# Tuning a helical minibinder against a NIPSNAP domain

A loop tyrosine is the most distinctive residue of this site: in the starting model, side chains from two binder helices gather around it. It belongs to the target, a NIPSNAP domain-containing protein from Chloroflexota, and the binder is a 91-residue minibinder.

Target sequence: MFLIRRSFKIQQGKAREAAEIITQIGRGYESLDQRRPVRVYLSGTTVPGPADTVYMEWTEEALMSAYREGNEAPDWLLDLFGKLEKIQISTEIEFFEMYSGQ

Starting binder: NVYRYALAIKYDFKEGQKIYKELKELVDVSETALFFAMHEVFQKYFQKIYDEVMKKTEGIEDKKEIEKIIKKIIKKYGEIKRKETLELLLQ

Backbone model:
């Protein structure tokens, strides 16, 4: 079992707006059956942590290419990425093998 | 700018699918091995592609011309990414 985390550095003061868009992207991927349930996190506002940062996390049983046959990027999903880009500074992705996954 | 970014992602995704299919047929490797190689190579080019798209389409309003420019950029980087990914798989 693997945990995948994408981090988004967001323009100052816009983390909640970004989180709304990122959640819609996550629900979009779920509706396309291309990701397991997505969770979105904020920190640095109501809890300690990096300011203006949003995280998207999901799990997978195997790490498989997003370019694999059967995956799609419909226009409505691409439009959400376009909206996010207007307020996104940068993004990174991390992969973790879950230690206690037996 | 939403239009240009969305269109760049669209064609970059399509090019990635072409590369995935071609390399999976060309090299007998596991799904995980192909994933790791594509990730290792492709991550180096996402920002470069975006930057070049925005620069070369700056001030252009004709959507067909914008699309043509984006497709040319994506194909150029696609050839580089395919070559580097294949080289990594053959190590």
């Amino acid at each position: 079992m693997f945990l995948i985390r994408r981090s988004f550095k967001i323009q100052q003061g816009k983390a909640r707006e970004a989180a709304e868009i990122i959640t819609q992207i996550g629900r979009g991927y779920e509706s396309l059956d291309q990701r397991r349930p997505v969770r979105v996190y904020l920190s640095g506002t109501t809890v300690p942590g990096p300011a203006d940062t949003v995280y998207m996390e999901w799990t997978e049983e195997a790490l498989m290419s997003a370019y694999r046959e059967g995956n799609e990027a419909p226009d409505w999903l691409l439009d959400l990425f376009g909206k996010l880009e207007k307020i996104q500074i940068s993004t990174e992705i991390e992969f973790f093998e879950m230690y206690s996954g037996q | 700018n939403v239009y240009r970014y969305a269109l760049a992602i669209k064609y970059d995704f399509k090019e990635g699918q072409k590369i995935y299919k071609e390399l999976k047929e060309l090299v007998d490797v596991s799904e995980t091995a192909l994933f790791f190689a594509m990730h290792e190579v492709f991550q180096k080019y996402f920002q470069k592609i975006y930057d070049e798209v925005m620069k070369k389409t700056e001030g252009i309003e004709d959507k067909k011309e914008i699309e043509k420019i984006i497709k040319k950029i994506i194909k150029k980087y696609g050839e580089i990414k395919r070559k580097e990914t294949l080289e990594l798989l053959l190590q």

Every complex described here is a computed model, and every binding outcome is a prediction drawn from such models rather than a measurement.

The tyrosine is target Y67, surrounded by binder F13, Q17 and Y20 from helix 1 and M38 and F42 from helix 2. Helix 1 also lies against the target's helical L78, F81 and G82, while helix 2 covers target L63, M64 and F95. All mutations are in the binder, and each mutant is compared with the parent, meaning the best design so far.

## 1. A6Y+Y20M+F36Y

In helix 1, binder A6 touches target L78, and Y20 lies against target S65, Y67 and R68. Binder F36, in helix 2, meets target L63. The predicted effect is strongly negative, and the mutant cannot be placed reliably on the target. Crowding at position 6 or loss of the ring at 20 could be responsible, but neither is tested alone.

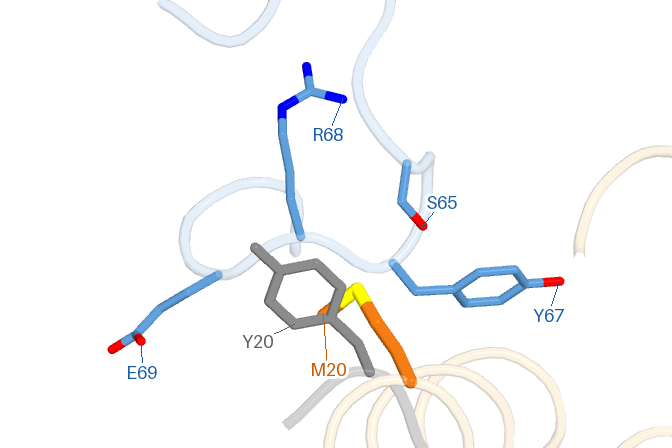
Y20M beside target S65, Y67, R68 and E69, with the old side chain gray, the new one orange and target residues blue. The close-ups each come from a single predicted structure, whose polar contacts are dashed; the text goes by what most predictions agree on, which may be fewer bonds.

## 2. I9L+D12L

Both positions are in helix 1, where I9 rests on target L78 and F81 and D12 only grazes target Y67. The pair is expected to enhance affinity greatly, and this mutant becomes the parent.

The leucines keep the same partners, so contacts alone do not explain the gain. Leucine favors a helix more than isoleucine or aspartate does, and removing a charge beside a hydrophobic interface may also help. Either mutation could account for most of the effect.

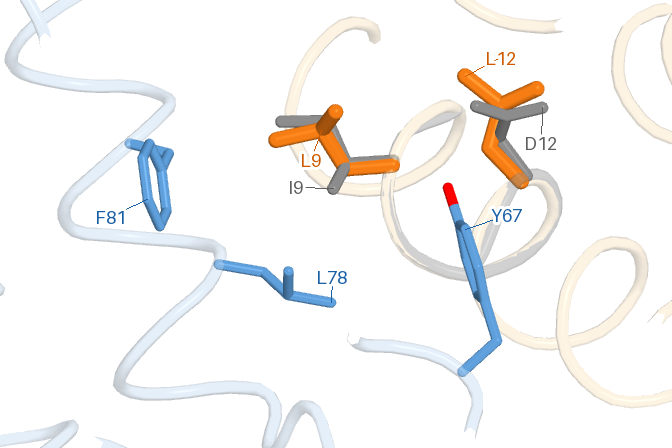
I9L and D12L with target Y67, L78 and F81.

## 3. K14I+I74M

Neither K14 in binder helix 1 nor I74 in helix 3 has a lasting contact with the target. Mutating them together is predicted to be very harmful, and no dependable binding mode emerges. The cause may be indirect, such as altered packing between the binder's helices.

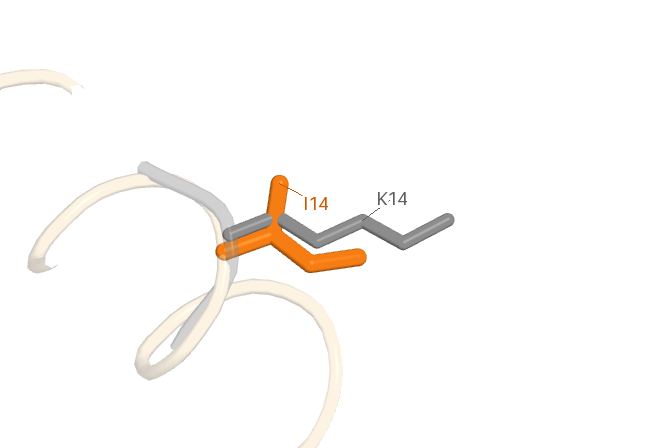
K14I, overlaid on the parent's pose, with no target residue near enough to draw.

## 4. Q47N+K64E+R82Y

Binder Q47 in helix 2 and K64 and R82 in helix 3 lie outside the contact surface. The combination is predicted to be neutral, so the parent stays. The replacements do not engage the target either, which probably explains why even a charge reversal is tolerated.

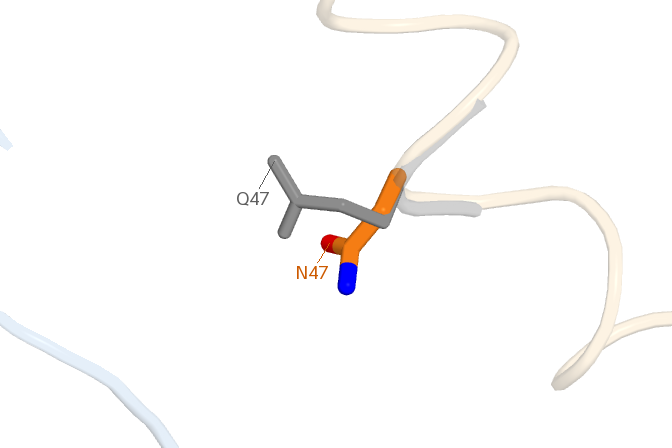
Q47N, with no target residue in drawing range.

## 5. Q47N+R82Y

The same noncontacting binder positions 47 and 82 change, this time with K64 retained. The pair is predicted to be harmless but brings no gain, and is not kept. Neither new residue settles against the target, and comparison with mutant 4 suggests that K64E matters little.

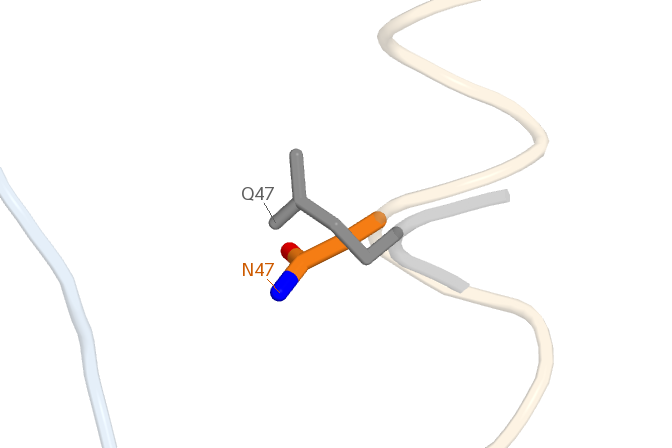
The Q47N site, without any target residue close enough to show.

## 6. K14I+K81M+R82Y

Three positively charged binder residues are replaced, K14 in helix 1 and K81 and R82 in helix 3, none with a regular target partner. This is expected to reduce affinity sharply.

The new side chains stay off the target, but binder K10 loses its salt bridge to target D75. Since R82Y is tolerated in mutants 4 and 5, suspicion falls on the other two. K14I, shared with mutant 3 and one turn from K10, is a plausible cause, though K81M cannot be excluded.

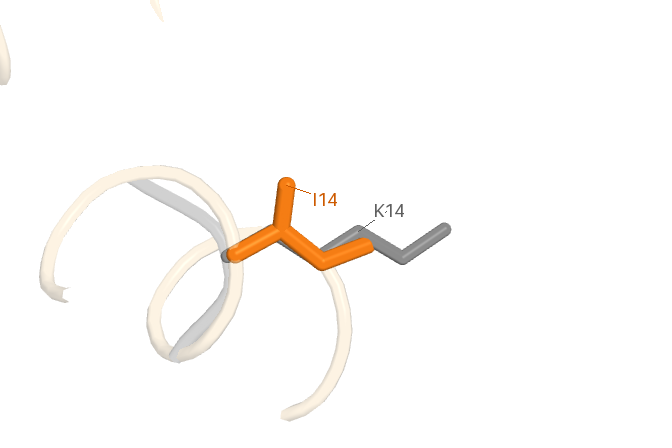
K14I, with no target residue nearby to display.

## 7. F35L+Q47D

In helix 2, F35 sits against target L63, M64, S65 and F95, while binder Q47 has no consistent partner. The mutant is predicted to be strongly deleterious.

L35 reaches the same target residues, so no lost partner explains this. Leucine may fill the patch less fully than a flat ring, or aspartate, a poor helix former, may weaken helix 2.

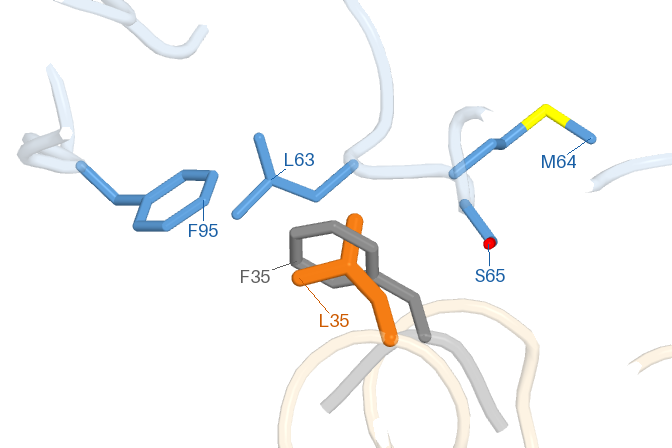
F35L against target L63, M64, S65 and F95.

## 8. V2H+F13Y+Q17V

Binder V2, in the N-terminal loop, touches target G82 and K86. In helix 1, F13 contacts target Y67, N71, E72 and A73, while Q17 leans on target Y67 and hydrogen-bonds to the backbone of target N71. The predicted effect is large and negative.

H2 keeps both partners, but Y13 loses target N71 and A73. V17 still touches target Y67, yet its side chain cannot make the hydrogen bond. A looser hold on this target loop is the likely problem.

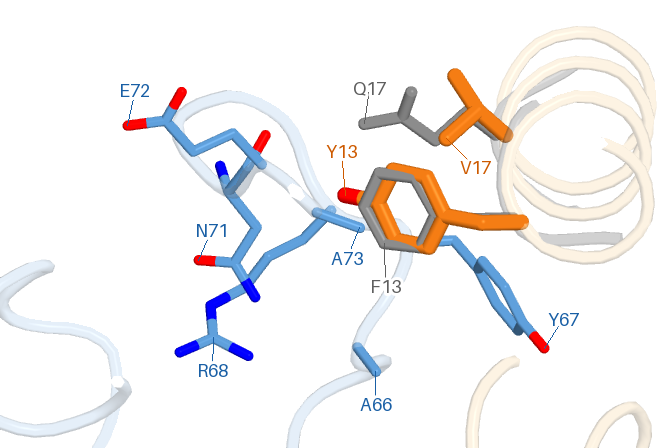
F13Y and Q17V with target A66, Y67, R68, N71, E72 and A73.

## 9. A6L+F35W

Two contact residues grow: A6 in helix 1, which faces target L78, and F35 in helix 2, which covers target L63, M64, S65 and F95. The change is expected to reduce affinity substantially. The model gives no trustworthy arrangement of the complex, perhaps because one or both sites lack room for the added bulk.

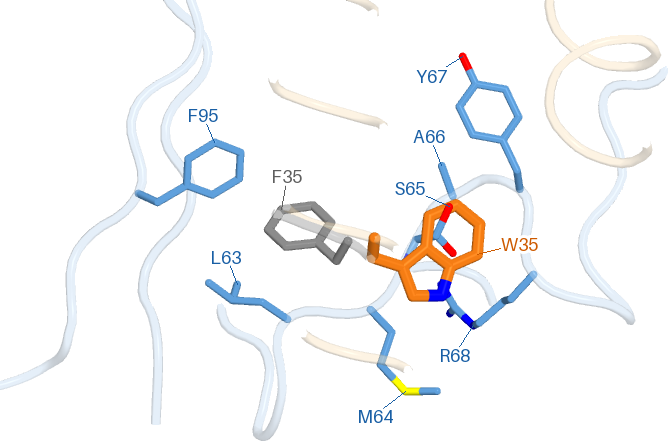
F35W, overlaid on the parent's pose, with target L63 through R68 and F95.

## 10. N1Q+V2T

In the binder's N-terminal loop, the parent's N1 hydrogen-bonds to target E85, and V2 touches target G82 and K86. The predicted effect is negligible, and the parent is retained.

Q1 gives up the bond to E85. T2 loses K86 but stays against G82 and gains a hydrogen bond to its backbone. The changes may cancel, or this end of the binder may contribute little.

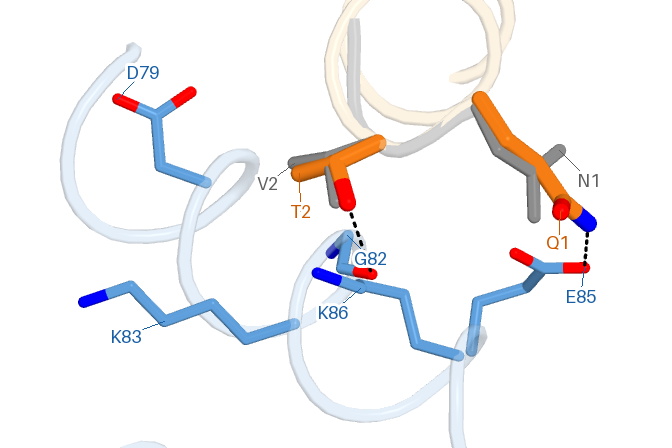
N1Q and V2T near target D79, G82, K83, E85 and K86.

## 11. L9G+F36L+Y50F

Binder L9 in helix 1 lies on target L78 and F81. In helix 2, F36 touches target L63 and Y50 hydrogen-bonds to target E85. Together, the mutations are predicted to be highly deleterious.

G9 only brushes L78, L36 lets go of L63, and F50 touches E85 without a hydroxyl to bond with. Other contacts shift too: binder T32 gains a hydrogen bond to the target L63 backbone, but binder Y5 loses target F81 and the K10 salt bridge to target D75 disappears. Lost packing, the missing hydroxyl and a flexible glycine within a helix could all contribute.

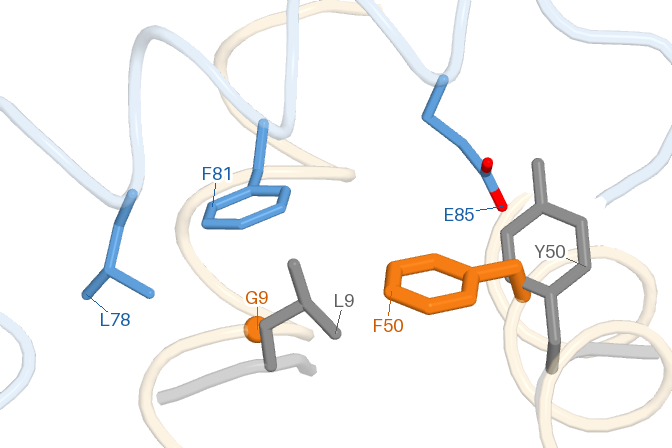
L9G and Y50F with target L78, F81 and E85.

## 12. V2N+F35Y

The binder's loop residue V2 contacts target G82 and K86, and F35 in helix 2 contacts target L63, M64, S65 and F95. This pair is predicted to be neutral and is not carried forward.

N2 retains only K86, while Y35 keeps all of phenylalanine's partners. The patch seems to accept an added hydroxyl when the ring is preserved.

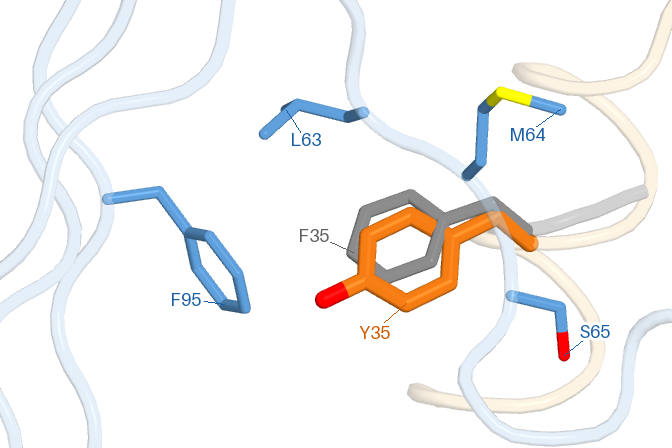
F35Y beside target L63, M64, S65 and F95.

## 13. Y20P+Y50E

Binder Y20 in helix 1 covers target S65, Y67 and R68, and Y50 in helix 2 hydrogen-bonds to target E85. Replacing both is predicted to be very harmful, leaving the binder's placement uncertain. Proline probably distorts helix 1, and glutamate could be repelled by target E85.

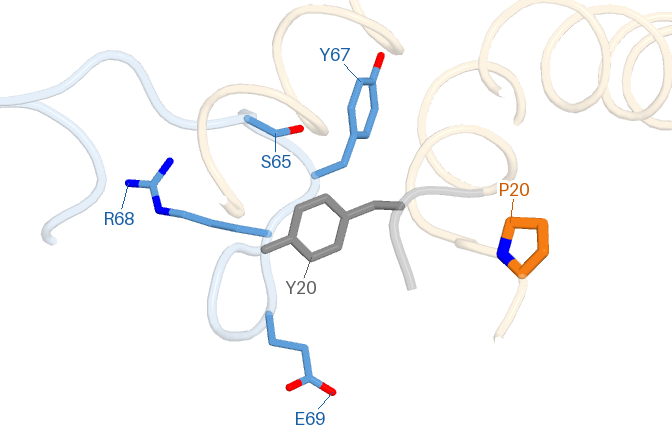
Y20P, superimposed on the parent's pose, with target S65, Y67, R68 and E69.

## 14. Q17E+M38W

Binder Q17 in helix 1 and M38 in helix 2 both touch target Y67, and Q17 also bonds to the target N71 backbone. The predicted effect is strongly negative, with no well-defined complex. A charged glutamate cannot donate a hydrogen bond as glutamine can, and tryptophan may crowd the space that Y67 occupies.

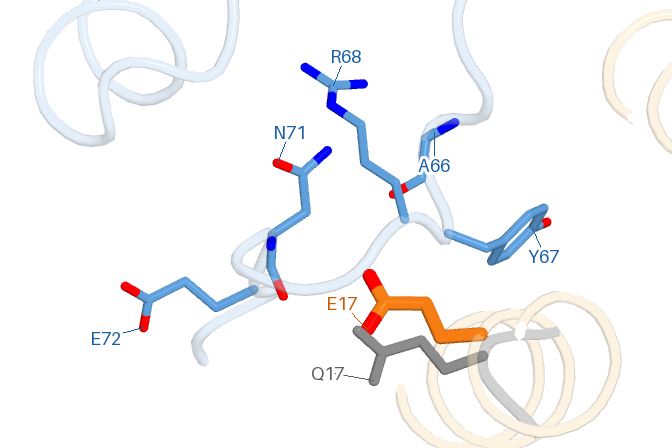
Q17E, overlaid on the parent's pose, with target A66, Y67, R68, N71 and E72.

## 15. K10N+E31M

Binder K10 in helix 1 forms the salt bridge with target D75 and lies along target L78, while E31 in helix 2 touches target M64. These mutations are expected to reduce affinity greatly, and the modeled complex is too uncertain to read contacts from. Short, uncharged asparagine probably replaces neither role of lysine, although E31M may share the blame.

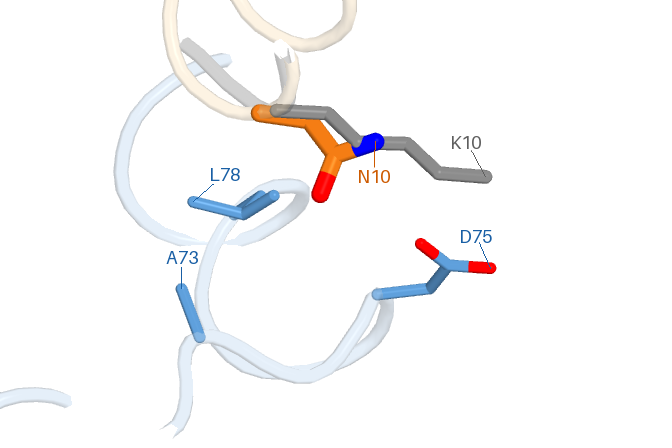
K10N, placed on the parent's pose, with target A73, D75 and L78.

## 16. E31W+F35P+M38F

These positions run along one face of helix 2: E31 meets target M64, F35 the patch around target L63 and F95, and M38 target Y67. The set is predicted to be severely deleterious. No convincing docked arrangement remains. Proline within the helix is the obvious suspect, and the larger rings on either side may add strain.

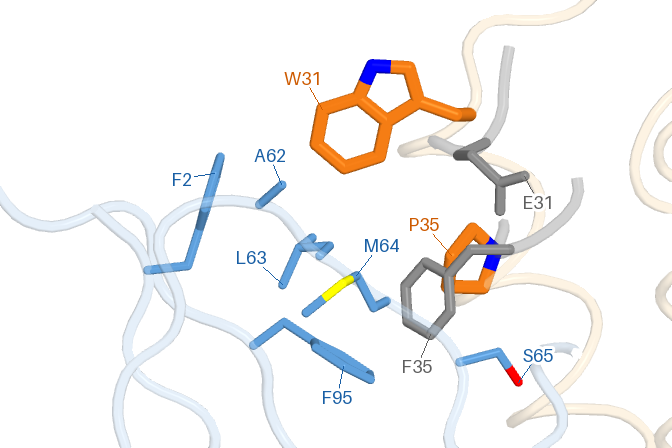
F35P and E31W with target F2, A62, L63, M64, S65 and F95.

## 17. A8I+K64E+E87K

Binder A8 in helix 1 and K64 and E87 in helix 3 make no persistent contact with the target. The combination is predicted to be beneficial, and this mutant becomes the parent.

None of the replacements engages the target, so direct contacts do not explain the gain. I8 might improve the binder's internal packing, or the charge changes might suit its fold. K64E looks neutral in mutant 4, which points tentatively toward A8I or E87K.

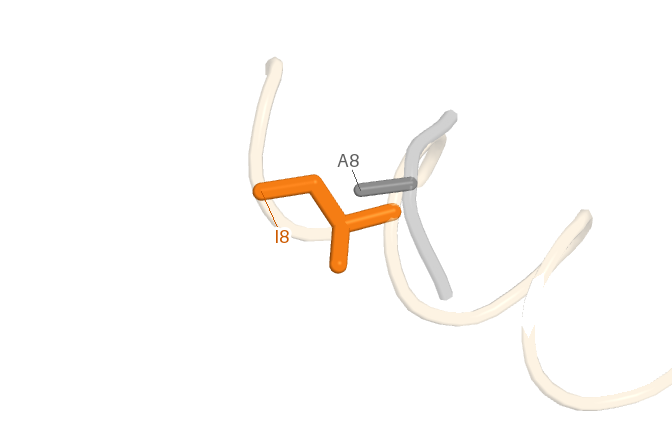
A8I, with no target residue close enough to appear.

## 18. L9F+F13M+M38K

In helix 1, L9 touches target L78 and F81, and F13 touches target Y67, N71, E72 and A73. Binder M38 meets Y67 from helix 2. The predicted effect is large and negative, and the binder finds no reliable position on the target. Burying a lysine beside Y67 would likely be costly, and moving the aromatic bulk from position 13 to 9 may spoil the fit.

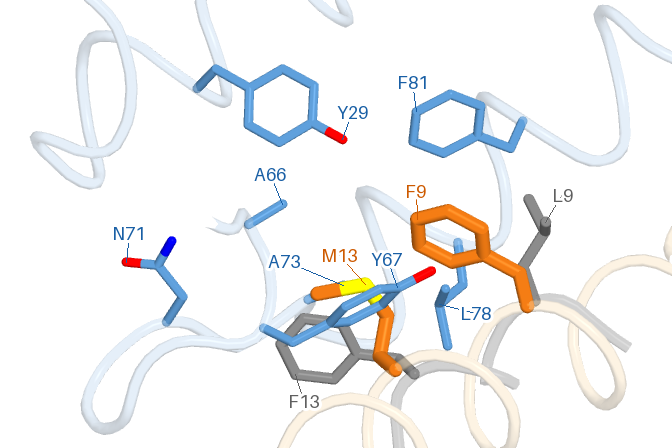
F13M and L9F with target Y29, A66, Y67, N71, A73, L78 and F81.

## The best design and what the target favors

The best design is mutant 17, which carries A8I+I9L+D12L+K64E+E87K and is predicted to bind far better than the start.

Its sequence: NVYRYALILKYLFKEGQKIYKELKELVDVSETALFFAMHEVFQKYFQKIYDEVMKKTEGIEDKEEIEKIIKKIIKKYGEIKRKETLKLLLQ

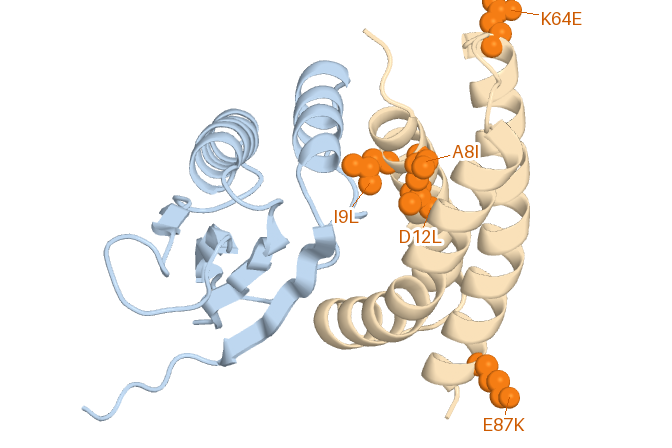
The whole final complex, with the target pale blue, the binder pale orange and side chains that differ from the start as orange spheres.

Its interface is modeled with confidence and keeps most of the original contacts, although binder Y3 takes over from V2, lying against target G82, K83 and K86. Because every mutant combines mutations, the preferences at single positions remain inferences.

Around target Y67, the predictions favor a largely hydrophobic cradle of binder F13, Y20, M38 and F42, with the amide of Q17 bonding to the target N71 backbone. Along target L78 and F81, they favor keeping binder Y5, a small residue at 6 and leucine at 9, with another leucine nearby at 12. The patch around target L63 and F95 suits phenylalanine or tyrosine at binder position 35, supported by F36 and H39. The polar links worth keeping are binder K10 to target D75 and binder Y50 to target E85.

The predictions disfavor combinations that put proline or glycine in the contact helices, enlarge binder positions 6 or 38, place a charge in the Y67 cradle, or include K14I. The binder's first two residues tolerate some variation. Overall, the predictions favor preserving the aromatic and polar anchors while making modest changes beside and behind them.